Engineer: The target is the LIM zinc-binding domain of Drosophila melanogaster Hillarin: STCLRCSETVYQVDRVGPLKDFTFFHSGCFKCVHCGTKLTLKTYFNNQHKQDDKEVYCSSHVPKSGPG

The starting antibody Fv, with heavy (HC) and light (LC) chains each numbered sequentially, is: VH: QVQLVQSGAEVKKPGSSVKVSCKASGYTFTSSTISWVRQAPGQGLEYLGIIVERTGVTNYNEKFKGRVTITADKSTSTAYMELSSLRSEDTAVYYCARNSIAYDDSNYQKEVWGQGTMVTVSS VL: DVVMTQSPLSLPVTLGQPASISCRSSQSLVREDQEVQLYWFQQRPGQSPRRLIYKVSNRSSGVPDRFSGSGSGTDFTLKISRVEAEDVGVYYCMQNSKSPATFGQGTKLEIK

Co-folded model of the target and the binder:
């Protein structure tokens, strides 16, 4: 498995995932792509506005579903 | 060596648009972000928005929603900020800045800023 | 939006003496994950800004240890233990705990 964030191999002992579209991260790479805050499986968000966006976000920086 | 080189100064009329480029060298567009910040003459800093290099996903300061568009071209390693419906108060130096998000917190120590692009809006 | 208020706005300092800059936020910057995203930037005359401190107290690479940050909640401080000539410039605090990121109005440090 390859970490989405750093493109290096993820071994089972240090793996977060599979997430959306079979995406994996190192536990140390599992951070908000916007601000770098550490995430957990309970605190991360996926972008609901772009289907192919495999990145992870914190609640403060996840792209918002605007009323339109 | 990592650098961000911005396009040259622009003089624009009210109501027009400006598009500032920010070309990255010394690294490949990856899981990093480009932020855009401006500074009116003699004034402080103001955040415009951010783009994720890999995905093109943006987040904008709502103050500028509808007028600012931030894009990236991975094939040229260049980010762009376009501001439309220009007003005299948009006169400012516009900066791009890169932050790399990786395994450890030392990534915050690898911040890079462009040299700034002066945009002057006058009739 | 979170308003960031700096004090003082102008700070004349004698070379070699300490300096202290205060930054106060209109809302607590403590997130649900307990992280506080409070940053300090330096802008020397004629240059782009550079980050000095991230996440309240962590120095960026290449920043001398005479710079230190502290604080919690709504009150934050940047200290320079011994001001040097190259420290002249404008200092900004910035928060990114709540969207959008917002800056303080800046503190101009100068040698008197």

Analyst: Every structure and outcome here is a computed prediction, with no lab measurement behind it.

Engineer: Does A to E at HC position 102, with E to T at LC position 35, make a weaker binder?

Analyst: Yes, predicted weaker. Originally, the HC A102 backbone hydrogen-bonds to target K31, and LC E35 to target T37. The variant has no reliable pose, and neither mutation can be blamed alone.

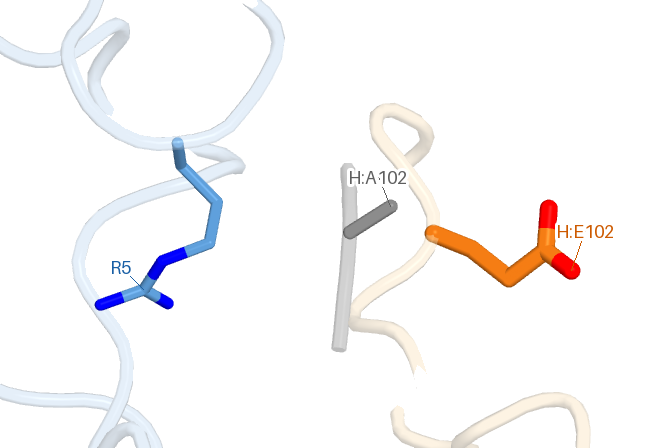
A to E at HC position 102 is shown near target R5, with the old side chain gray, the new orange and target residues blue. These views use one predicted model apiece and draw its polar contacts as dashes; the discussion ignores those that don't recur across predictions.

Engineer: Where does D to W at HC position 104 land relative to the baseline?

Analyst: On par. Aspartate only grazes target K31, whereas tryptophan rests on target G28 and hydrogen-bonds to both through its backbone. Losing the HC D105 salt bridge to target K31 may offset that.

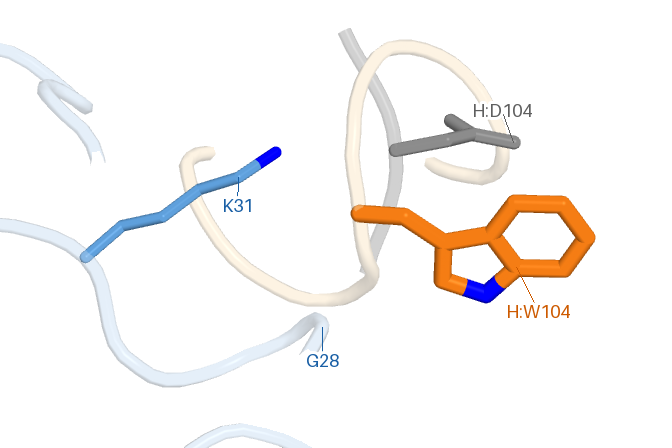
D to W at HC position 104 appears with target G28 and K31.

Engineer: Imagine only I to T at HC position 50. How would affinity compare?

Analyst: Predicted affinity is comparable. Both side chains sit against target H34, so this CDR-H2 contact seems to tolerate a smaller, more polar residue.

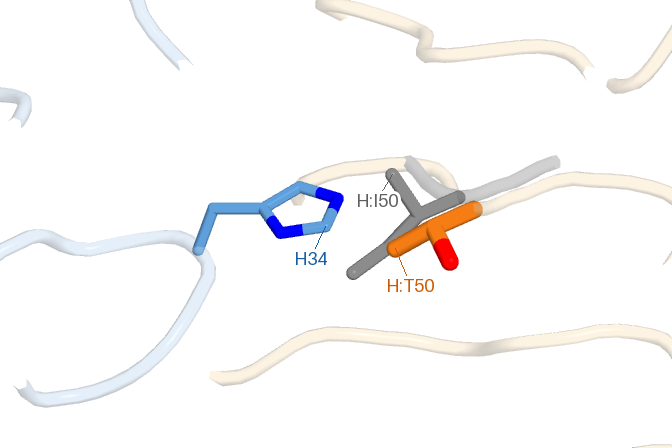
I to T at HC position 50 appears beside target H34.

Engineer: Does Q to I at LC position 37 tighten or loosen the modelled complex?

Analyst: Neither. Glutamine lies against target C35, which isoleucine scarcely reaches. A new salt bridge from HC R54 to target E55 may compensate.

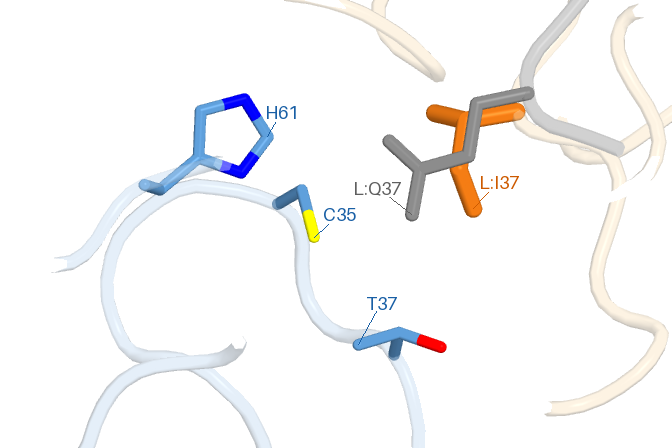
Q to I at LC position 37 appears with target C35, T37 and H61.

Engineer: Tighter or looser after I to V at HC position 101 and E to D at LC position 35?

Analyst: Neither, by prediction. Both mutations shorten a side chain while preserving its chemistry. Without a dependable pose, the fate of their respective contacts with target K31 and T37 is unclear.

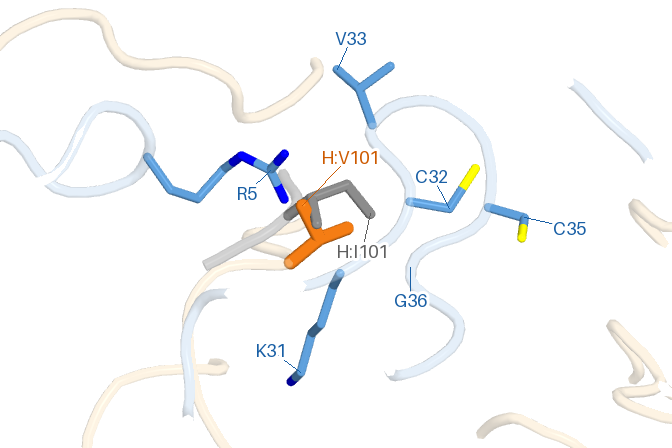
I to V at HC position 101 appears near target K31, V33 and G36.

Engineer: What would you expect from D to E at HC position 105?

Analyst: Expect roughly unchanged binding. The longer glutamate touches target K31 but loses aspartate's salt bridge, suggesting that this charge pair is dispensable.

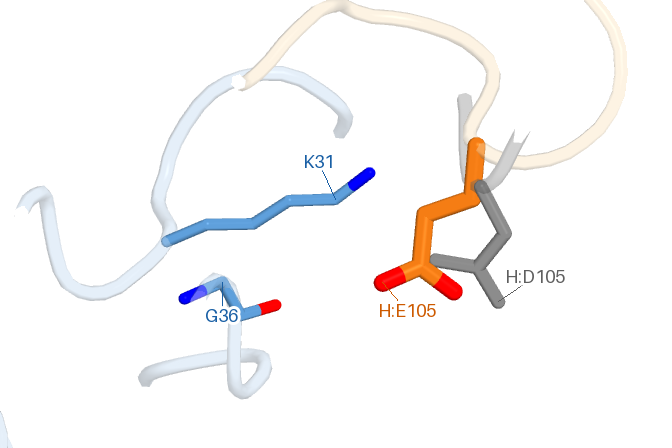
D to E at HC position 105 appears with target K31 and G36.

Engineer: Does Q to Y at LC position 37 weaken binding?

Analyst: Yes, in the prediction. No trustworthy pose shows what replaces glutamine's contact with target C35. Since isoleucine is tolerated, the aromatic ring may be too bulky.

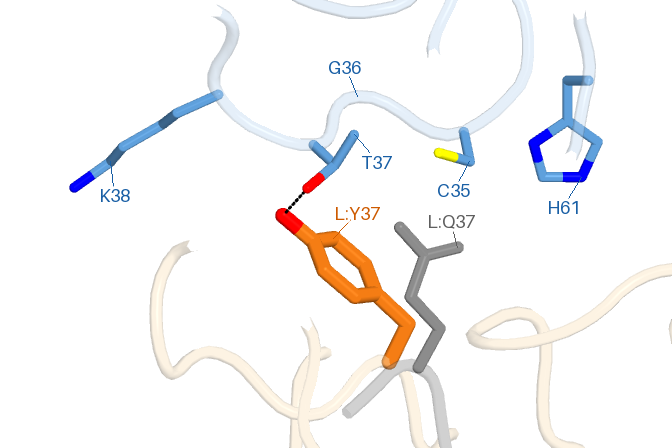
Q to Y at LC position 37 appears near target C35, T37 and H61.

Engineer: Where does the variant with R to K at HC position 54 land?

Analyst: Level with the baseline, still the starting design. Lysine retains the positive charge and the hydrogen bond to target L4's backbone, adding another to target S7 without evident benefit.

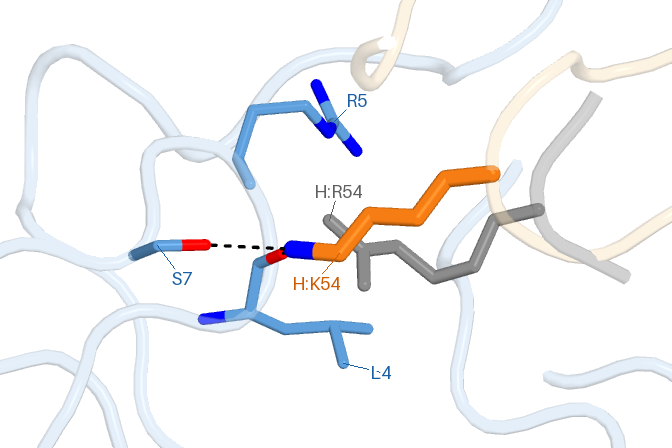
R to K at HC position 54 appears with target L4, R5 and S7.

Engineer: Imagine V to I at HC position 52 plus A to G at HC position 102. How would affinity compare?

Analyst: Predicted affinity is higher, and both mutations enter the baseline. Isoleucine keeps valine's hydrophobic contact with target V33 and extends to target Y57. Glycine preserves the backbone hydrogen bond to target K31. Extra packing or CDR-H3 flexibility could help, but their contributions cannot be separated.

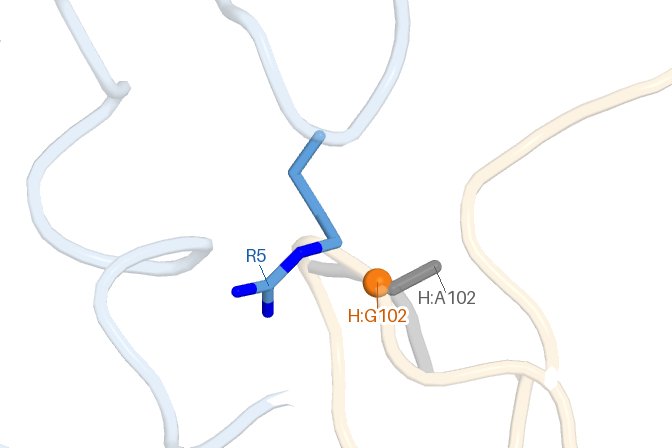
A to G at HC position 102 appears near target R5.

Engineer: Does T to M at HC position 55 tighten or loosen the modelled complex?

Analyst: It loosens it. Methionine keeps the backbone hydrogen bond to target K50 and adds packing against target L4, D53 and E55. A greasy side chain may suit those acidic neighbours poorly.

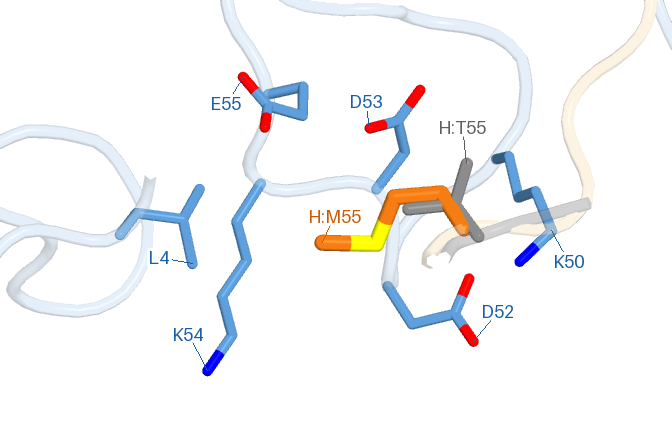
T to M at HC position 55 appears with target L4, K50, D53 and E55.

Engineer: Tighter or looser after R to Y at HC position 54?

Analyst: Looser, as modelled. Arginine's hydrogen bond to target L4's backbone disappears, and tyrosine finds no lasting partner. With lysine tolerated, this position seems to prefer a flexible, positive donor.

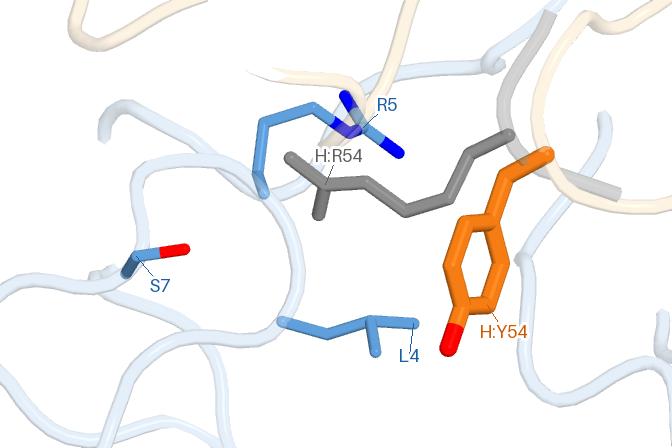
R to Y at HC position 54 appears near target L4, R5 and S7.

Engineer: What would you expect from V to N at HC position 57 with E to T at LC position 32?

Analyst: Expect weaker binding, likely. Asparagine hydrogen-bonds to target D53 and Y57, which valine only brushes, while LC position 32 skims target S59 either way. New polar bonds may not repay the cost of shedding water, but neither mutation is isolated.

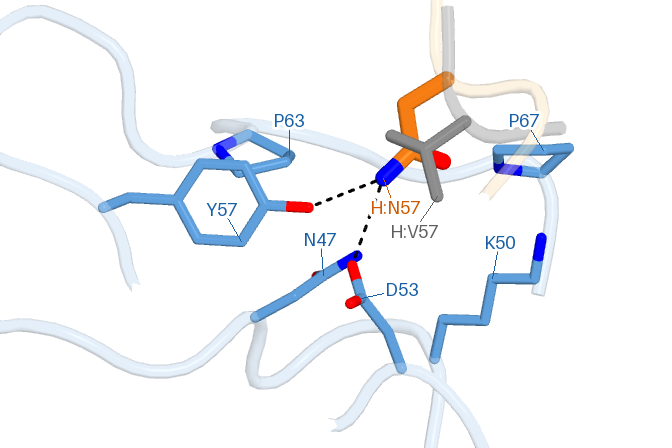
V to N at HC position 57 appears with target D53 and Y57.

Engineer: Does I to F at HC position 52, with G to N at HC position 102, weaken binding?

Analyst: Yes, predicted binding is far weaker. In the baseline, HC I52 meets target V33 and Y57, and HC G102 bonds to target K31. Both replacements are larger, so crowding at either is plausible, though no reliable pose confirms it.

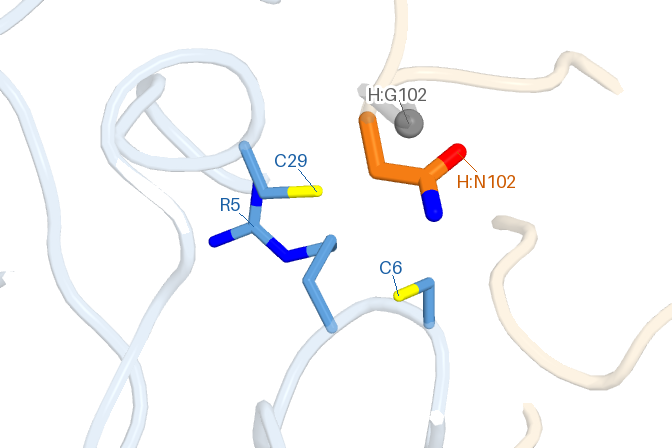
G to N at HC position 102 appears near target R5, C6 and C29.

Engineer: Where does T to L at HC position 33 land against the baseline?

Analyst: On par. Leucine settles against target H34, which threonine hardly touches, but lost hydrogen bonds from CDR-H2 to target L4 and K50 may cancel the gain.

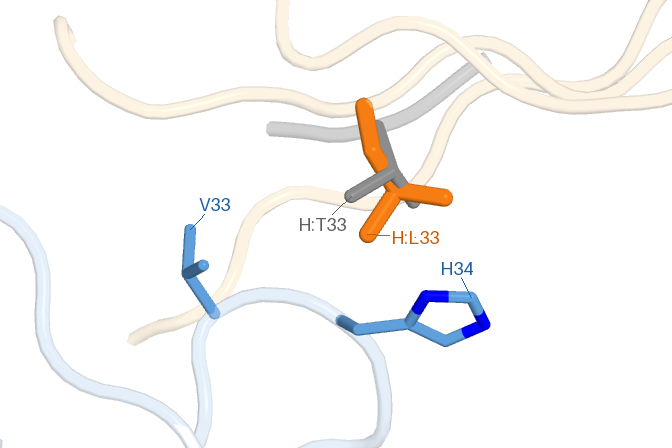
T to L at HC position 33 appears with target V33 and H34.

Engineer: Suppose the only difference is Y to H at HC position 103. How does affinity compare?

Analyst: Computed affinity is roughly unchanged. Either ring lies against target H26, G28 and C29, so this patch apparently does not require tyrosine.

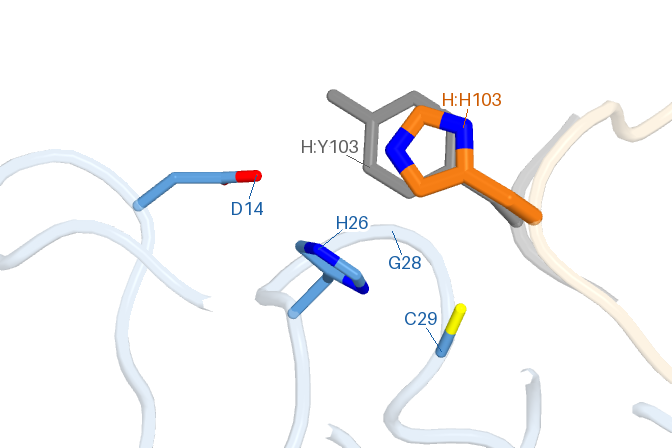
Y to H at HC position 103 appears with target H26, G28 and C29.

Engineer: In the model, does T to Y at HC position 30 tighten or loosen the complex?

Analyst: Neither. Threonine has no consistent partner, while tyrosine reaches target C6. That contact may be too peripheral to matter.

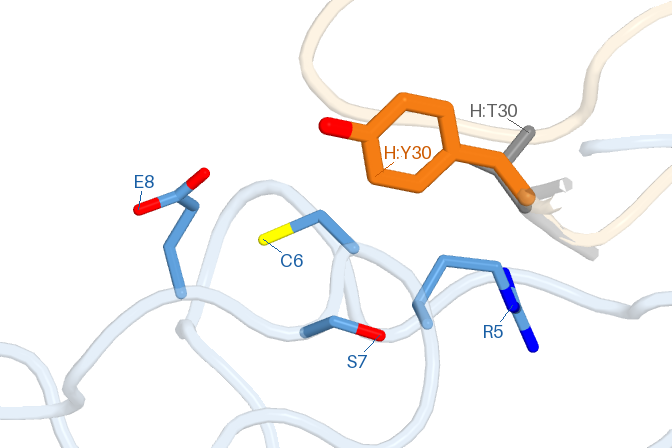
T to Y at HC position 30 appears near target R5, C6 and S7.

Engineer: Tighter or looser after Y to R at HC position 103?

Analyst: Predicted tighter, so it joins the baseline. Arginine retains the packing against target H26, G28 and C29, adding a salt bridge to target E8 and a hydrogen bond from its backbone to target K31. Its long stem probably substitutes for the ring while its tip supplies a complementary charge, which the mostly neutral histidine would lack.

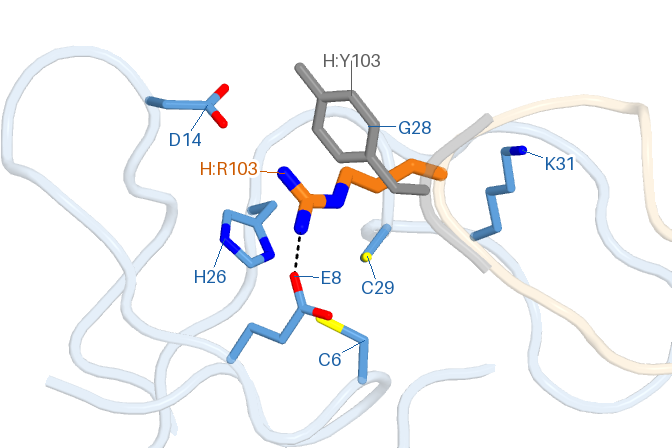
Y to R at HC position 103 appears with target E8, H26, G28, C29 and K31.

Engineer: What would you expect from I to W at HC position 101?

Analyst: Expect about the same binding. Isoleucine touches target K31 and G36. Tryptophan spreads over target V33, C35 and G36 and hydrogen-bonds to the target backbone at V33 and H34. The contacts do not explain why this brings no gain.

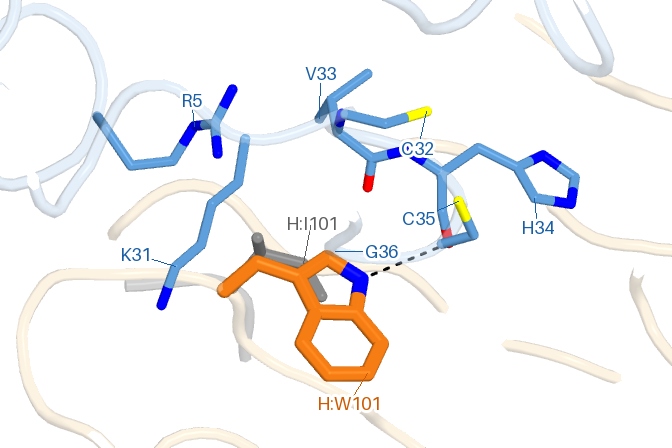
I to W at HC position 101 appears with target V33, H34, C35 and G36.

Engineer: Does R to K at LC position 31 make a weaker binder?

Analyst: No, a stronger one by prediction, and the mutation is kept. Arginine leans on target C58, whereas lysine hydrogen-bonds to target S59 and S60. With charge unchanged, its compact amine probably fits these serines better. HC D105 also gains a salt bridge to target K31.

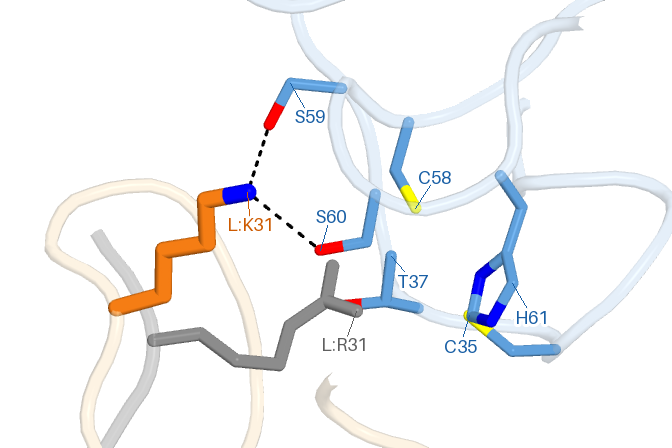
R to K at LC position 31 appears with target C58, S59 and S60.

Engineer: Which design is best overall?

Analyst: The one carrying HC I52, G102 and R103 with LC K31. It has a confidently modelled interface and is predicted to bind far better than the start: VH: QVQLVQSGAEVKKPGSSVKVSCKASGYTFTSSTISWVRQAPGQGLEYLGIIIERTGVTNYNEKFKGRVTITADKSTSTAYMELSSLRSEDTAVYYCARNSIGRDDSNYQKEVWGQGTMVTVSS VL: DVVMTQSPLSLPVTLGQPASISCRSSQSLVKEDQEVQLYWFQQRPGQSPRRLIYKVSNRSSGVPDRFSGSGSGTDFTLKISRVEAEDVGVYYCMQNSKSPATFGQGTKLEIK

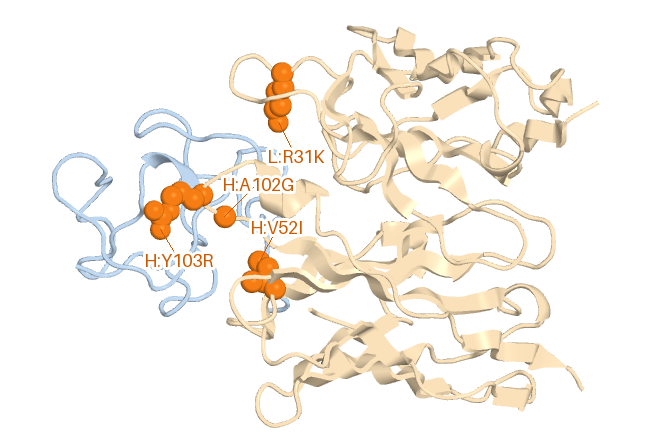
The final complex shows the target in pale blue, the binder in pale orange and mutated side chains as orange spheres.

Engineer: What does this target want from a binder?

Analyst: The predictions favor arginine at HC position 103, pairing with target E8, and lysine at LC position 31, bonding to target S59 and S60. They also favor, as a pair, aliphatic HC I52 against target V33 and Y57 and tiny HC G102 beside target K31. HC position 54 suits a flexible, positive residue near target L4 and E55. Around these, HC I50 covers target H34, while HC Y108, LC N96 and LC S97 hydrogen-bond to target C35, H61 and S60 respectively.

The predictions disfavor tyrosine at HC position 54 or LC position 37 and methionine at HC position 55. Larger residues at HC position 102, phenylalanine at HC position 52 and asparagine at HC position 57 are suspect, though only from paired mutations. Extra contacts alone often bring no predicted benefit, so matching charge and size appears to matter more than adding bulk.